Antibody Fv design against a DUF2384 domain-containing protein

Target, a DUF2384 domain-containing protein from Verrucomicrobiales: MNKVREGLSFDEFHAMQEIPGVTEEKMGALLGMSRATLHRRKNTGFLDRAESDRLVRYARVFRTVRDFHRNQETAARWLNSPEMAFNYENPLDYADTEIGAREVEALIWRIENGVPN

Starting Fv, with heavy (HC) and light (LC) chains each numbered sequentially: VH: EVQLQESGPSLVKPSQTLSLTCSVTGDSVSSGYWSWIRKFPGNKLEYMGYIEYKGDTYYHPSLKSRISITRDTSKNQYYLQLNSVTTEDTATYYCARSNLDYWGQGTSVTVSS VL: DIVLTQSPATLSVTPGDSVSLSCRASQSVKDNLHWYQQKSHESPRLLIKYASTRESGIPSRFSGSGSGTDFTLSINSVETEDFGMYFCQQSKTDPETFGGGTKLEIK

Predicted structure:
Amino acid sequence: MNKVREGLSFDEFHAMQEIPGVTEEKMGALLGMSRATLHRRKNTGFLDRAESDRLVRYARVFRTVRDFHRNQETAARWLNSPEMAFNYENPLDYADTEIGAREVEALIWRIENGVPN
Amino acid sequence: EVQLQESGPSLVKPSQTLSLTCSVTGDSVSSGYWSWIRKFPGNKLEYMGYIEYKGDTYYHPSLKSRISITRDTSKNQYYLQLNSVTTEDTATYYCARSNLDYWGQGTSVTVSS
Amino acid sequence: DIVLTQSPATLSVTPGDSVSLSCRASQSVKDNLHWYQQKSHESPRLLIKYASTRESGIPSRFSGSGSGTDFTLSINSVETEDFGMYFCQQSKTDPETFGGGTKLEIK
């Protein structure tokens, strides 16, 4: 008898998808899903452990960015626009590693605090 | 502690320009977002616009042709200009930080002949 | 523009009563809904952010709930200092908008 796999729900996936304002396919790709895997997760209703861990990382970054920007639409535009600090990569794409995610958060902190070193 | 304080005229004639100053202490106008909000008679609040850390602005579409928000980082102030005012612009005007967590005390402006 | 409709317009209560204030959005704002209090001759004060998160320093008798289009601010055991205007505000999309307010007054 196989144990049911624990993971975040697909409703939590959709909640995080809304902040950057990206397609379901784009959000799935950020979590390391192929189109086939995304389809399976929609049918089972929950993510696996690795996908859930990545979603938690994105949730942390997205909430930090949303809290800084005036509103969610402005946060989404910033996440999806070239950022000079990231060699003109989008912050959303830059955050696909833990190091990149931390650098996005650090940039927000520096802006909030007026040019920290 | 962050403090914001509005200053400017309390009476402006129709067709003139309303000019207000927000003086900020305890934070920098060169970081984050800095907003103007007004409250009309009858308690209706309107978000007018902001200036943000890069110096870019956003304006409410209904005001876009007559509003300007600017700043002076050396004085740690930011400003509202509203051109061609009418009696419909009579309101209490507030400046506010970022998440609208700190507001100025408000300044009452009447537009009347 | 996202229209926020607050009800009732006025709520008359006795100190010690528990009350609920409603805010309905014309389209989903998810959790991008915030609550403010404004007493006479004062500036607005942020109470609740993101539907349910109490701002630092706000008494625990204030709580927020809801998601999407229907939101509630609850005040358990109203105190005399709680009388005044209450506004909801959405930060989902530009232009940001406020509700028309609910006046909480003494019966």

All structures and binding outcomes here were predicted by computer, not measured.

1. The first candidate swapped HC glycine 32 to serine, lysine 54 to isoleucine and asparagine 99 to leucine. The originals only grazed target Phe68, Ile111, Glu83 and Arg70. The predicted call was reduced binding. HC Ser32 and Leu99 stayed peripheral, HC Ile54 found no partner, and LC Asp94 lost its salt bridge to target Arg77. The added hydrophobic surface probably found little to bury against.

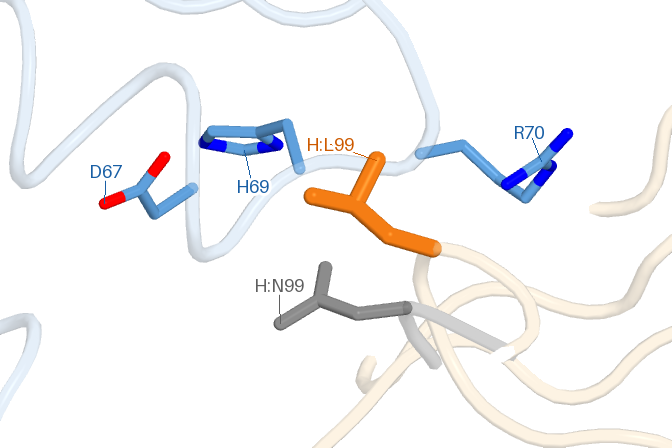
HC asparagine 99 (gray) to leucine (orange), with target Asp67, His69 and Arg70 (blue). Dashes in these pictures mark polar contacts in a single prediction; the text follows the consensus of the predictions, so the two can differ.

2. This candidate changed HC serine 31 to arginine, HC tyrosine 53 to phenylalanine and LC aspartate 31 to asparagine. The serine had brushed target Glu112, the tyrosine hydrogen-bonded to target Trp78, and the aspartate paired with target Arg66. Predicted affinity fell sharply. No reliable binding pose emerged, so the cause could not be traced.

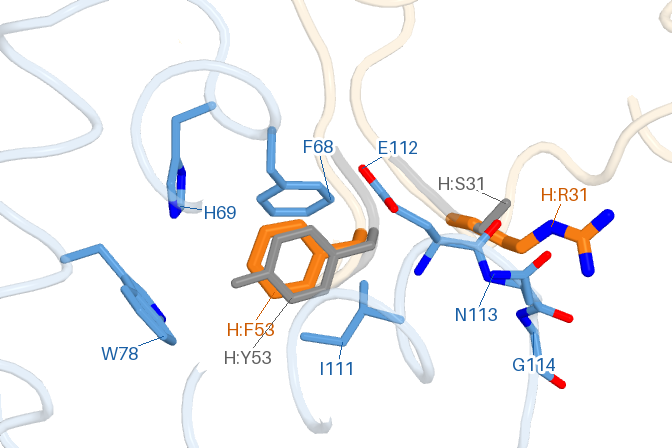
HC tyrosine 53 to phenylalanine and serine 31 to arginine, with target Phe68, Trp78, Ile111 and Glu112.

3. Next came HC glycine 32 to tyrosine, HC leucine 100 to serine and LC lysine 92 to arginine. The glycine and leucine had skimmed target Phe68 and Arg70 respectively, and the lysine lay against target Gln72. In their new form, modelled binding appeared diminished. HC Tyr32 reached target Phe68 and Glu112, and LC Arg92 paired with target Glu18. Losing the LC Asn32 hydrogen bonds to target Arg66 and Gln72 may have outweighed those gains.

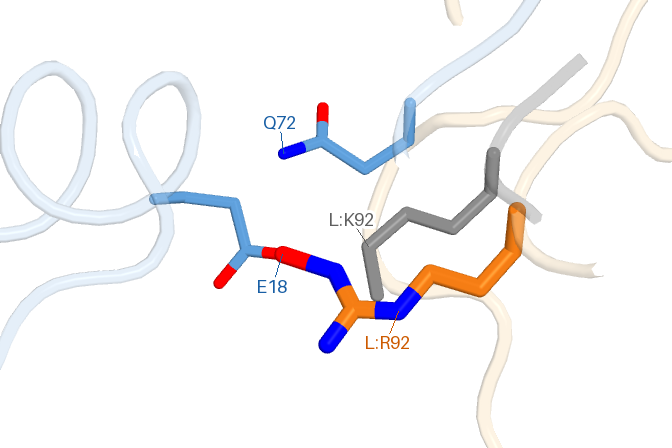
LC lysine 92 to arginine, with target Glu18 and Gln72.

4. The swaps were HC serine 31 to asparagine and glycine 32 to asparagine, both near target Ile111, plus LC lysine 92 to tyrosine, against target Gln72. With these, the Fv was predicted to bind less tightly. HC Asn31 met target Glu112 and LC Tyr92 hydrogen-bonded to target Glu18, but LC Asn32 again lost target Arg66, a possible cause.

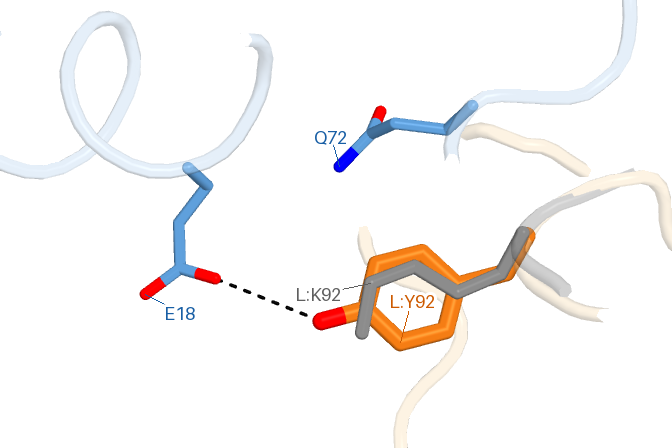
LC lysine 92 to tyrosine, with target Glu18 and Gln72.

5. Looked at HC tyrosine 33 to phenylalanine and tyrosine 53 to phenylalanine. Both tyrosines had rested on target Phe68, hydrogen-bonding to target His69 and Trp78 respectively. The predicted call was reduced binding. The rings kept their packing but lost both bonds, suggesting that at least one hydroxyl mattered.

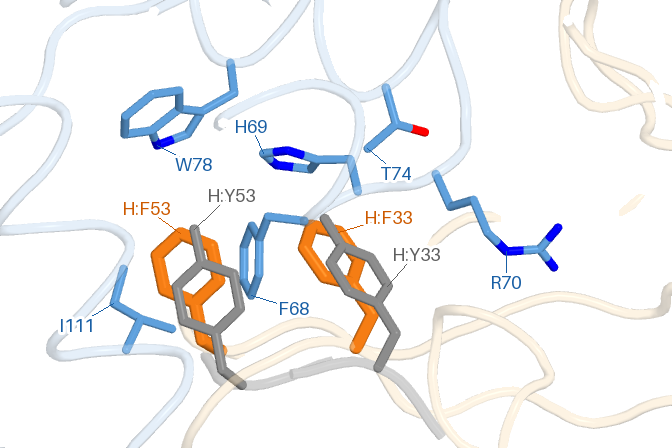
HC tyrosines 33 and 53 to phenylalanine, with target Phe68, His69 and Trp78.

6. At the same sites, HC tyrosine 33 to arginine and tyrosine 53 to phenylalanine joined LC threonine 93 to arginine, beside target Glu73. Predicted affinity stayed about the same. HC Arg33 gave up the ring's packing but hydrogen-bonded to the target His69 backbone, while LC Arg93 remained against target Glu73. A polar link to His69 may have compensated, though the LC swap clouded the comparison with candidate 5.

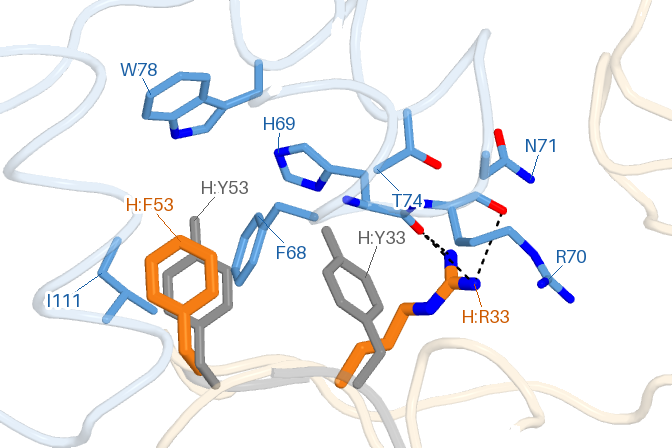
HC tyrosine 33 to arginine and tyrosine 53 to phenylalanine, with target Phe68, His69 and Trp78.

7. This candidate took HC serine 35 to threonine, HC asparagine 99 to serine and LC tyrosine 50 to leucine. Only the tyrosine had been firmly engaged, lying on target Arg66 and hydrogen-bonding to target Asp67. In the presence of these swaps, computed binding appeared greatly diminished. The complex was too uncertain to read, but leucine's lack of a ring and hydroxyl was a plausible cause.

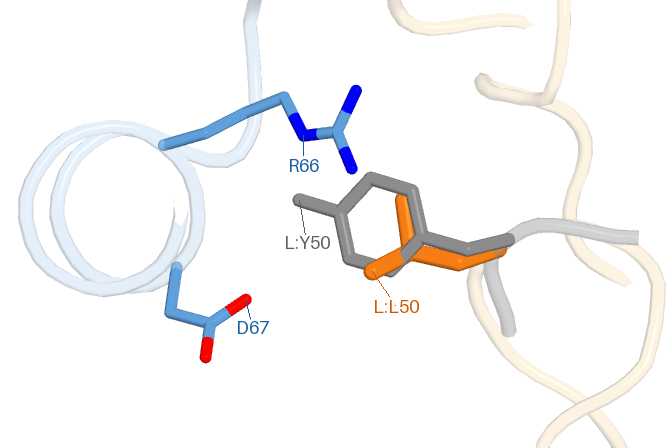
LC tyrosine 50 to leucine, with target Arg66 and Asp67.

8. HC serine 31 to asparagine was paired with LC glutamate 96 to aspartate. The serine had grazed target Glu112 and Gly114, and the glutamate hydrogen-bonded to target Asn71. With both, the Fv was predicted to bind more tightly, and this became the working design. HC Asn31 bonded to the backbone of target Glu112 and Gly114. LC Asp96 kept target Asn71 and added a salt bridge to target Arg70. The amide's reach and the shorter acid's fit may both have helped.

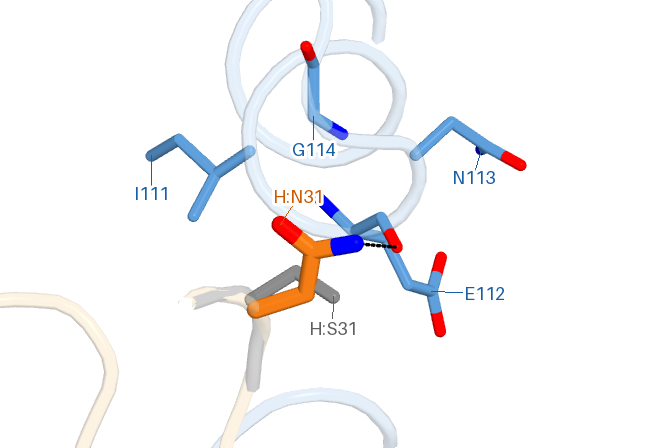
HC serine 31 to asparagine, with target Ile111 through Gly114.

9. Looked at HC tyrosine 33 to leucine and LC aspartate 31 to tyrosine. The former had contacted target Phe68, His69, Arg70 and Thr74, the latter target Arg66. The predicted call was greatly reduced binding. HC Leu33 packed less widely and made no hydrogen bond, and LC Tyr31 had no lasting partner. Removing a hydrogen bond and a salt bridge together was probably costly.

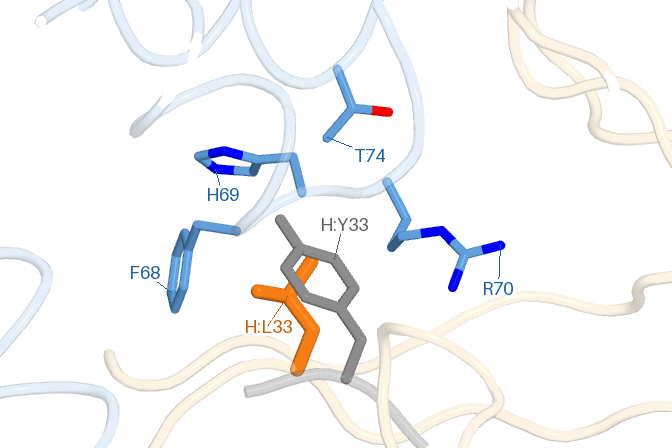
HC tyrosine 33 to leucine, with target Phe68, His69, Arg70 and Thr74.

10. The swaps were HC serine 35 to lysine, near target Arg70; LC tyrosine 50 to aspartate, on target Arg66 and Asp67; and LC serine 91 to tyrosine, against target Asn71 and Gln72. Predicted affinity dropped steeply. The Fv could not be placed with confidence. Repulsion between like charges or crowding by the new ring were possible reasons.

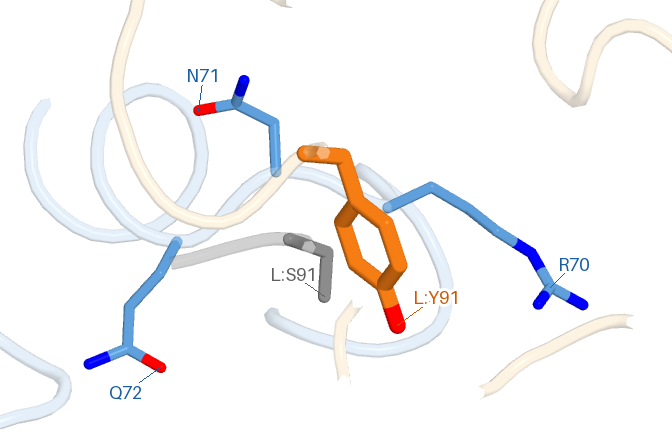
LC serine 91 to tyrosine, with target Arg70, Asn71 and Gln72.

11. Next came HC asparagine 99 to lysine, with LC serine 91 to isoleucine and lysine 92 to leucine. The asparagine had skimmed target Asp67 and Arg70, and the LC pair made backbone bonds with target Gln72 and Glu73. In the presence of these swaps, modelled binding appeared enhanced, and all three entered the working design. HC Lys99 settled against target Asp67, a suitable charge match. LC Ile91 kept its backbone bond, and LC Leu92 added packing and a backbone bond at target Gln72. No swap could be credited alone.

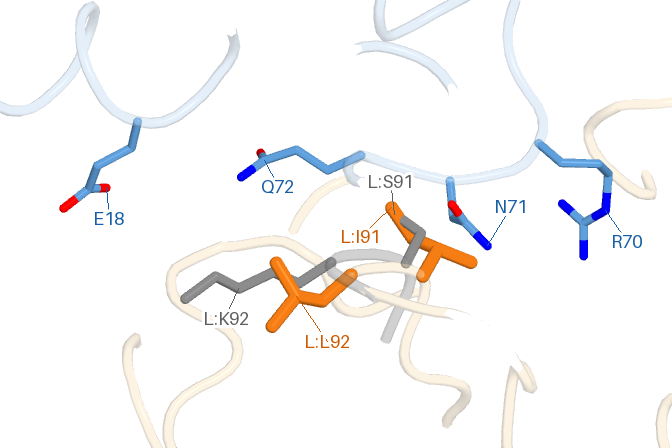
LC lysine 92 to leucine and serine 91 to isoleucine, with target Glu18, Asn71 and Gln72.

12. This candidate changed HC glycine 32 to arginine, tyrosine 33 to tryptophan and lysine 99 to asparagine, which had sat by target Ile111, His69 and Asp67 respectively. With these, the Fv was predicted to bind far less tightly. HC Arg32 formed a salt bridge with target Glu112, but hydrogen bonds from HC 33 and 53 to target His69 and Trp78 disappeared. The bulkier indole may have disturbed the fit.

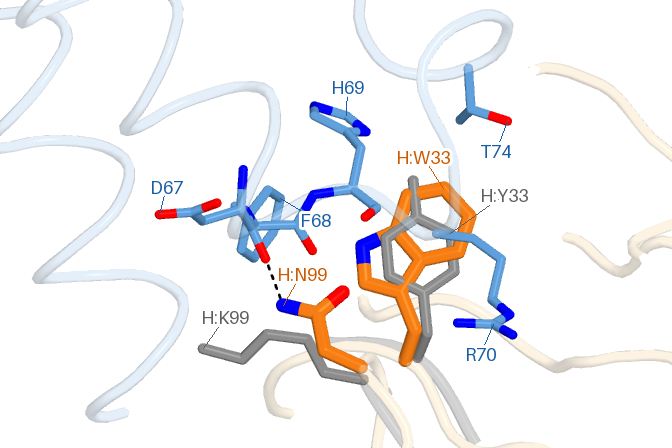
HC tyrosine 33 to tryptophan and lysine 99 to asparagine, with target Asp67 through Arg70.

13. Looked at HC tyrosine 33 to phenylalanine, HC lysine 99 to asparagine and LC leucine 92 to lysine, whose partners had included target His69, Asp67 and Gln72 respectively. The predicted call was reduced binding. HC Phe33 lacked the hydrogen bond, HC Asn99 held no stable contact, and LC Lys92 released target Gln72. Each loss may have contributed.

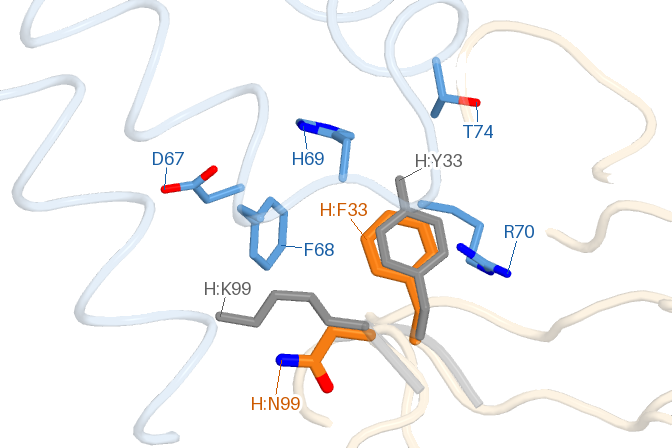
HC tyrosine 33 to phenylalanine and lysine 99 to asparagine, with target Asp67 through Arg70.

14. The swaps were HC aspartate 27 to histidine, near target Glu112; LC aspartate 31 to glutamine, at the target Arg66 salt bridge; and LC threonine 93 to leucine, at a hydrogen bond to target Glu73. Predicted affinity went down. HC His27 bonded to the target Glu112 backbone, which apparently did not repay the loss of both LC polar contacts.

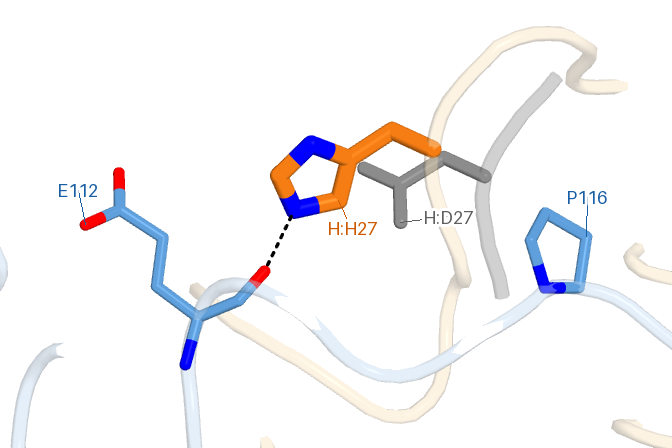
HC aspartate 27 to histidine, with target Glu112 and Pro116.

15. Next came HC tyrosine 53 to asparagine, LC aspartate 31 to arginine and LC leucine 92 to isoleucine. The tyrosine had engaged target Phe68, Trp78 and Ile111, the aspartate target Arg66, and the leucine target Gln72. In the presence of these swaps, computed binding appeared much diminished. No trustworthy pose remained. Losing the ring or setting arginine opposite arginine could have been responsible.

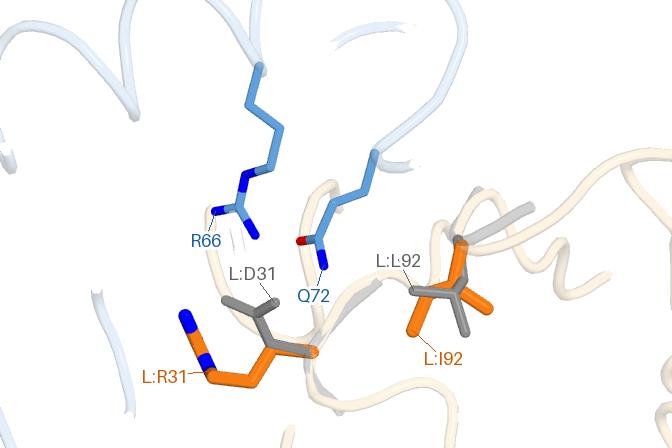
LC leucine 92 to isoleucine and aspartate 31 to arginine, overlaid on the earlier design's pose, with target Arg66 and Gln72.

16. HC asparagine 31 to aspartate was paired with LC aspartate 96 to proline. The asparagine had bonded to target Glu112 and Gly114, the aspartate to target Arg70 and Asn71. With both, the Fv was predicted to bind far less tightly. Its placement was unresolved, but an acid near target Glu112 was probably unwelcome, and proline could not supply a salt bridge.

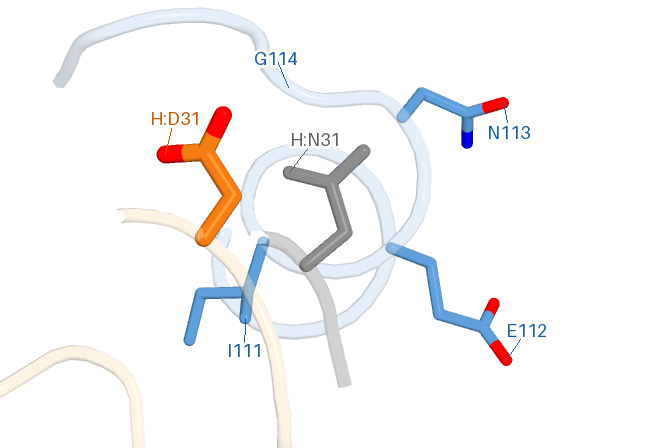
HC asparagine 31 to aspartate, with target Ile111 through Gly114.

17. Looked at HC glycine 32 to arginine, LC lysine 30 to serine and LC isoleucine 91 to serine. The glycine had grazed target Phe68 and Ile111, the lysine paired with target Glu18, and the isoleucine shared a backbone bond with target Gln72. The predicted call was enhanced binding, and all three were kept. HC Arg32 lay against target Glu112, LC Ser30 hydrogen-bonded to target Glu18, and LC Ser91 regained target Asn71. Arginine plausibly suited its acidic neighbour, although it had not rescued candidate 12.

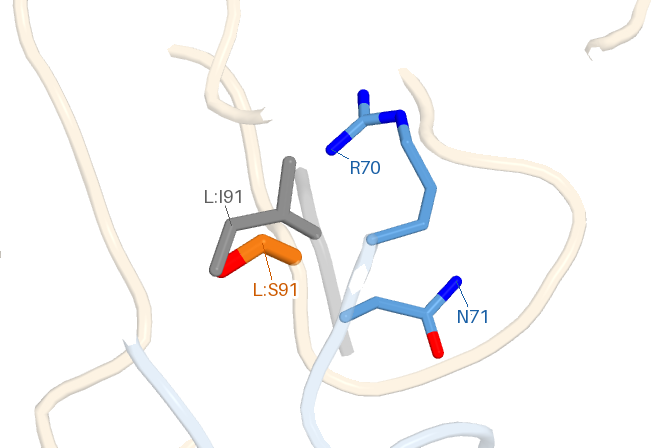
LC isoleucine 91 to serine, with target Arg70 and Asn71.

Candidate 17 was the best overall, with a confidently modelled interface and far better predicted binding than the start. It carried HC Asn31, Arg32 and Lys99, and LC Ser30, Leu92 and Asp96.

Final sequence: VH: EVQLQESGPSLVKPSQTLSLTCSVTGDSVSNRYWSWIRKFPGNKLEYMGYIEYKGDTYYHPSLKSRISITRDTSKNQYYLQLNSVTTEDTATYYCARSKLDYWGQGTSVTVSS VL: DIVLTQSPATLSVTPGDSVSLSCRASQSVSDNLHWYQQKSHESPRLLIKYASTRESGIPSRFSGSGSGTDFTLSINSVETEDFGMYFCQQSLTDPDTFGGGTKLEIK

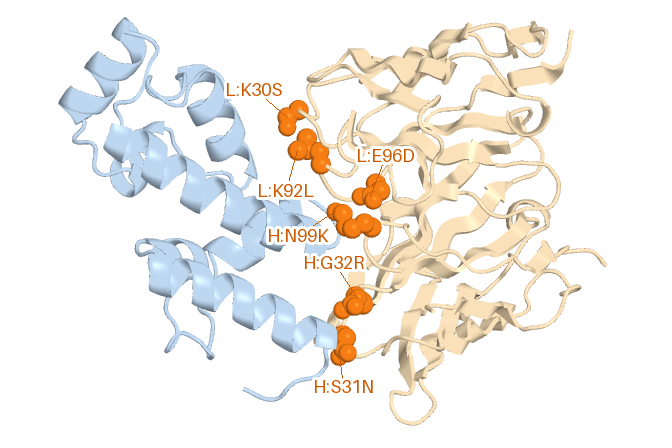
The final complex, with the target pale blue, the Fv pale orange and side chains changed from the start as orange spheres.

The predictions favored a largely polar grip on target Arg66 through Glu73. Aspartates at LC 31 and 96 met target Arg66 and Arg70, LC Asn32 linked target Arg66 and Gln72, and HC Lys99 faced target Asp67. A small LC Ser91 and a nonpolar LC Leu92 paired with the target backbone. Tyrosines at HC 33, HC 53 and LC 50 supplied both packing and hydrogen bonds, while an amide at HC 31 and arginine at HC 32 covered target Glu112. The predictions disfavored removing either aspartate, replacing those tyrosines with smaller non-aromatic residues, and losing the bond from HC 33 to target His69. Because swaps always came in groups, each preference remained an inference.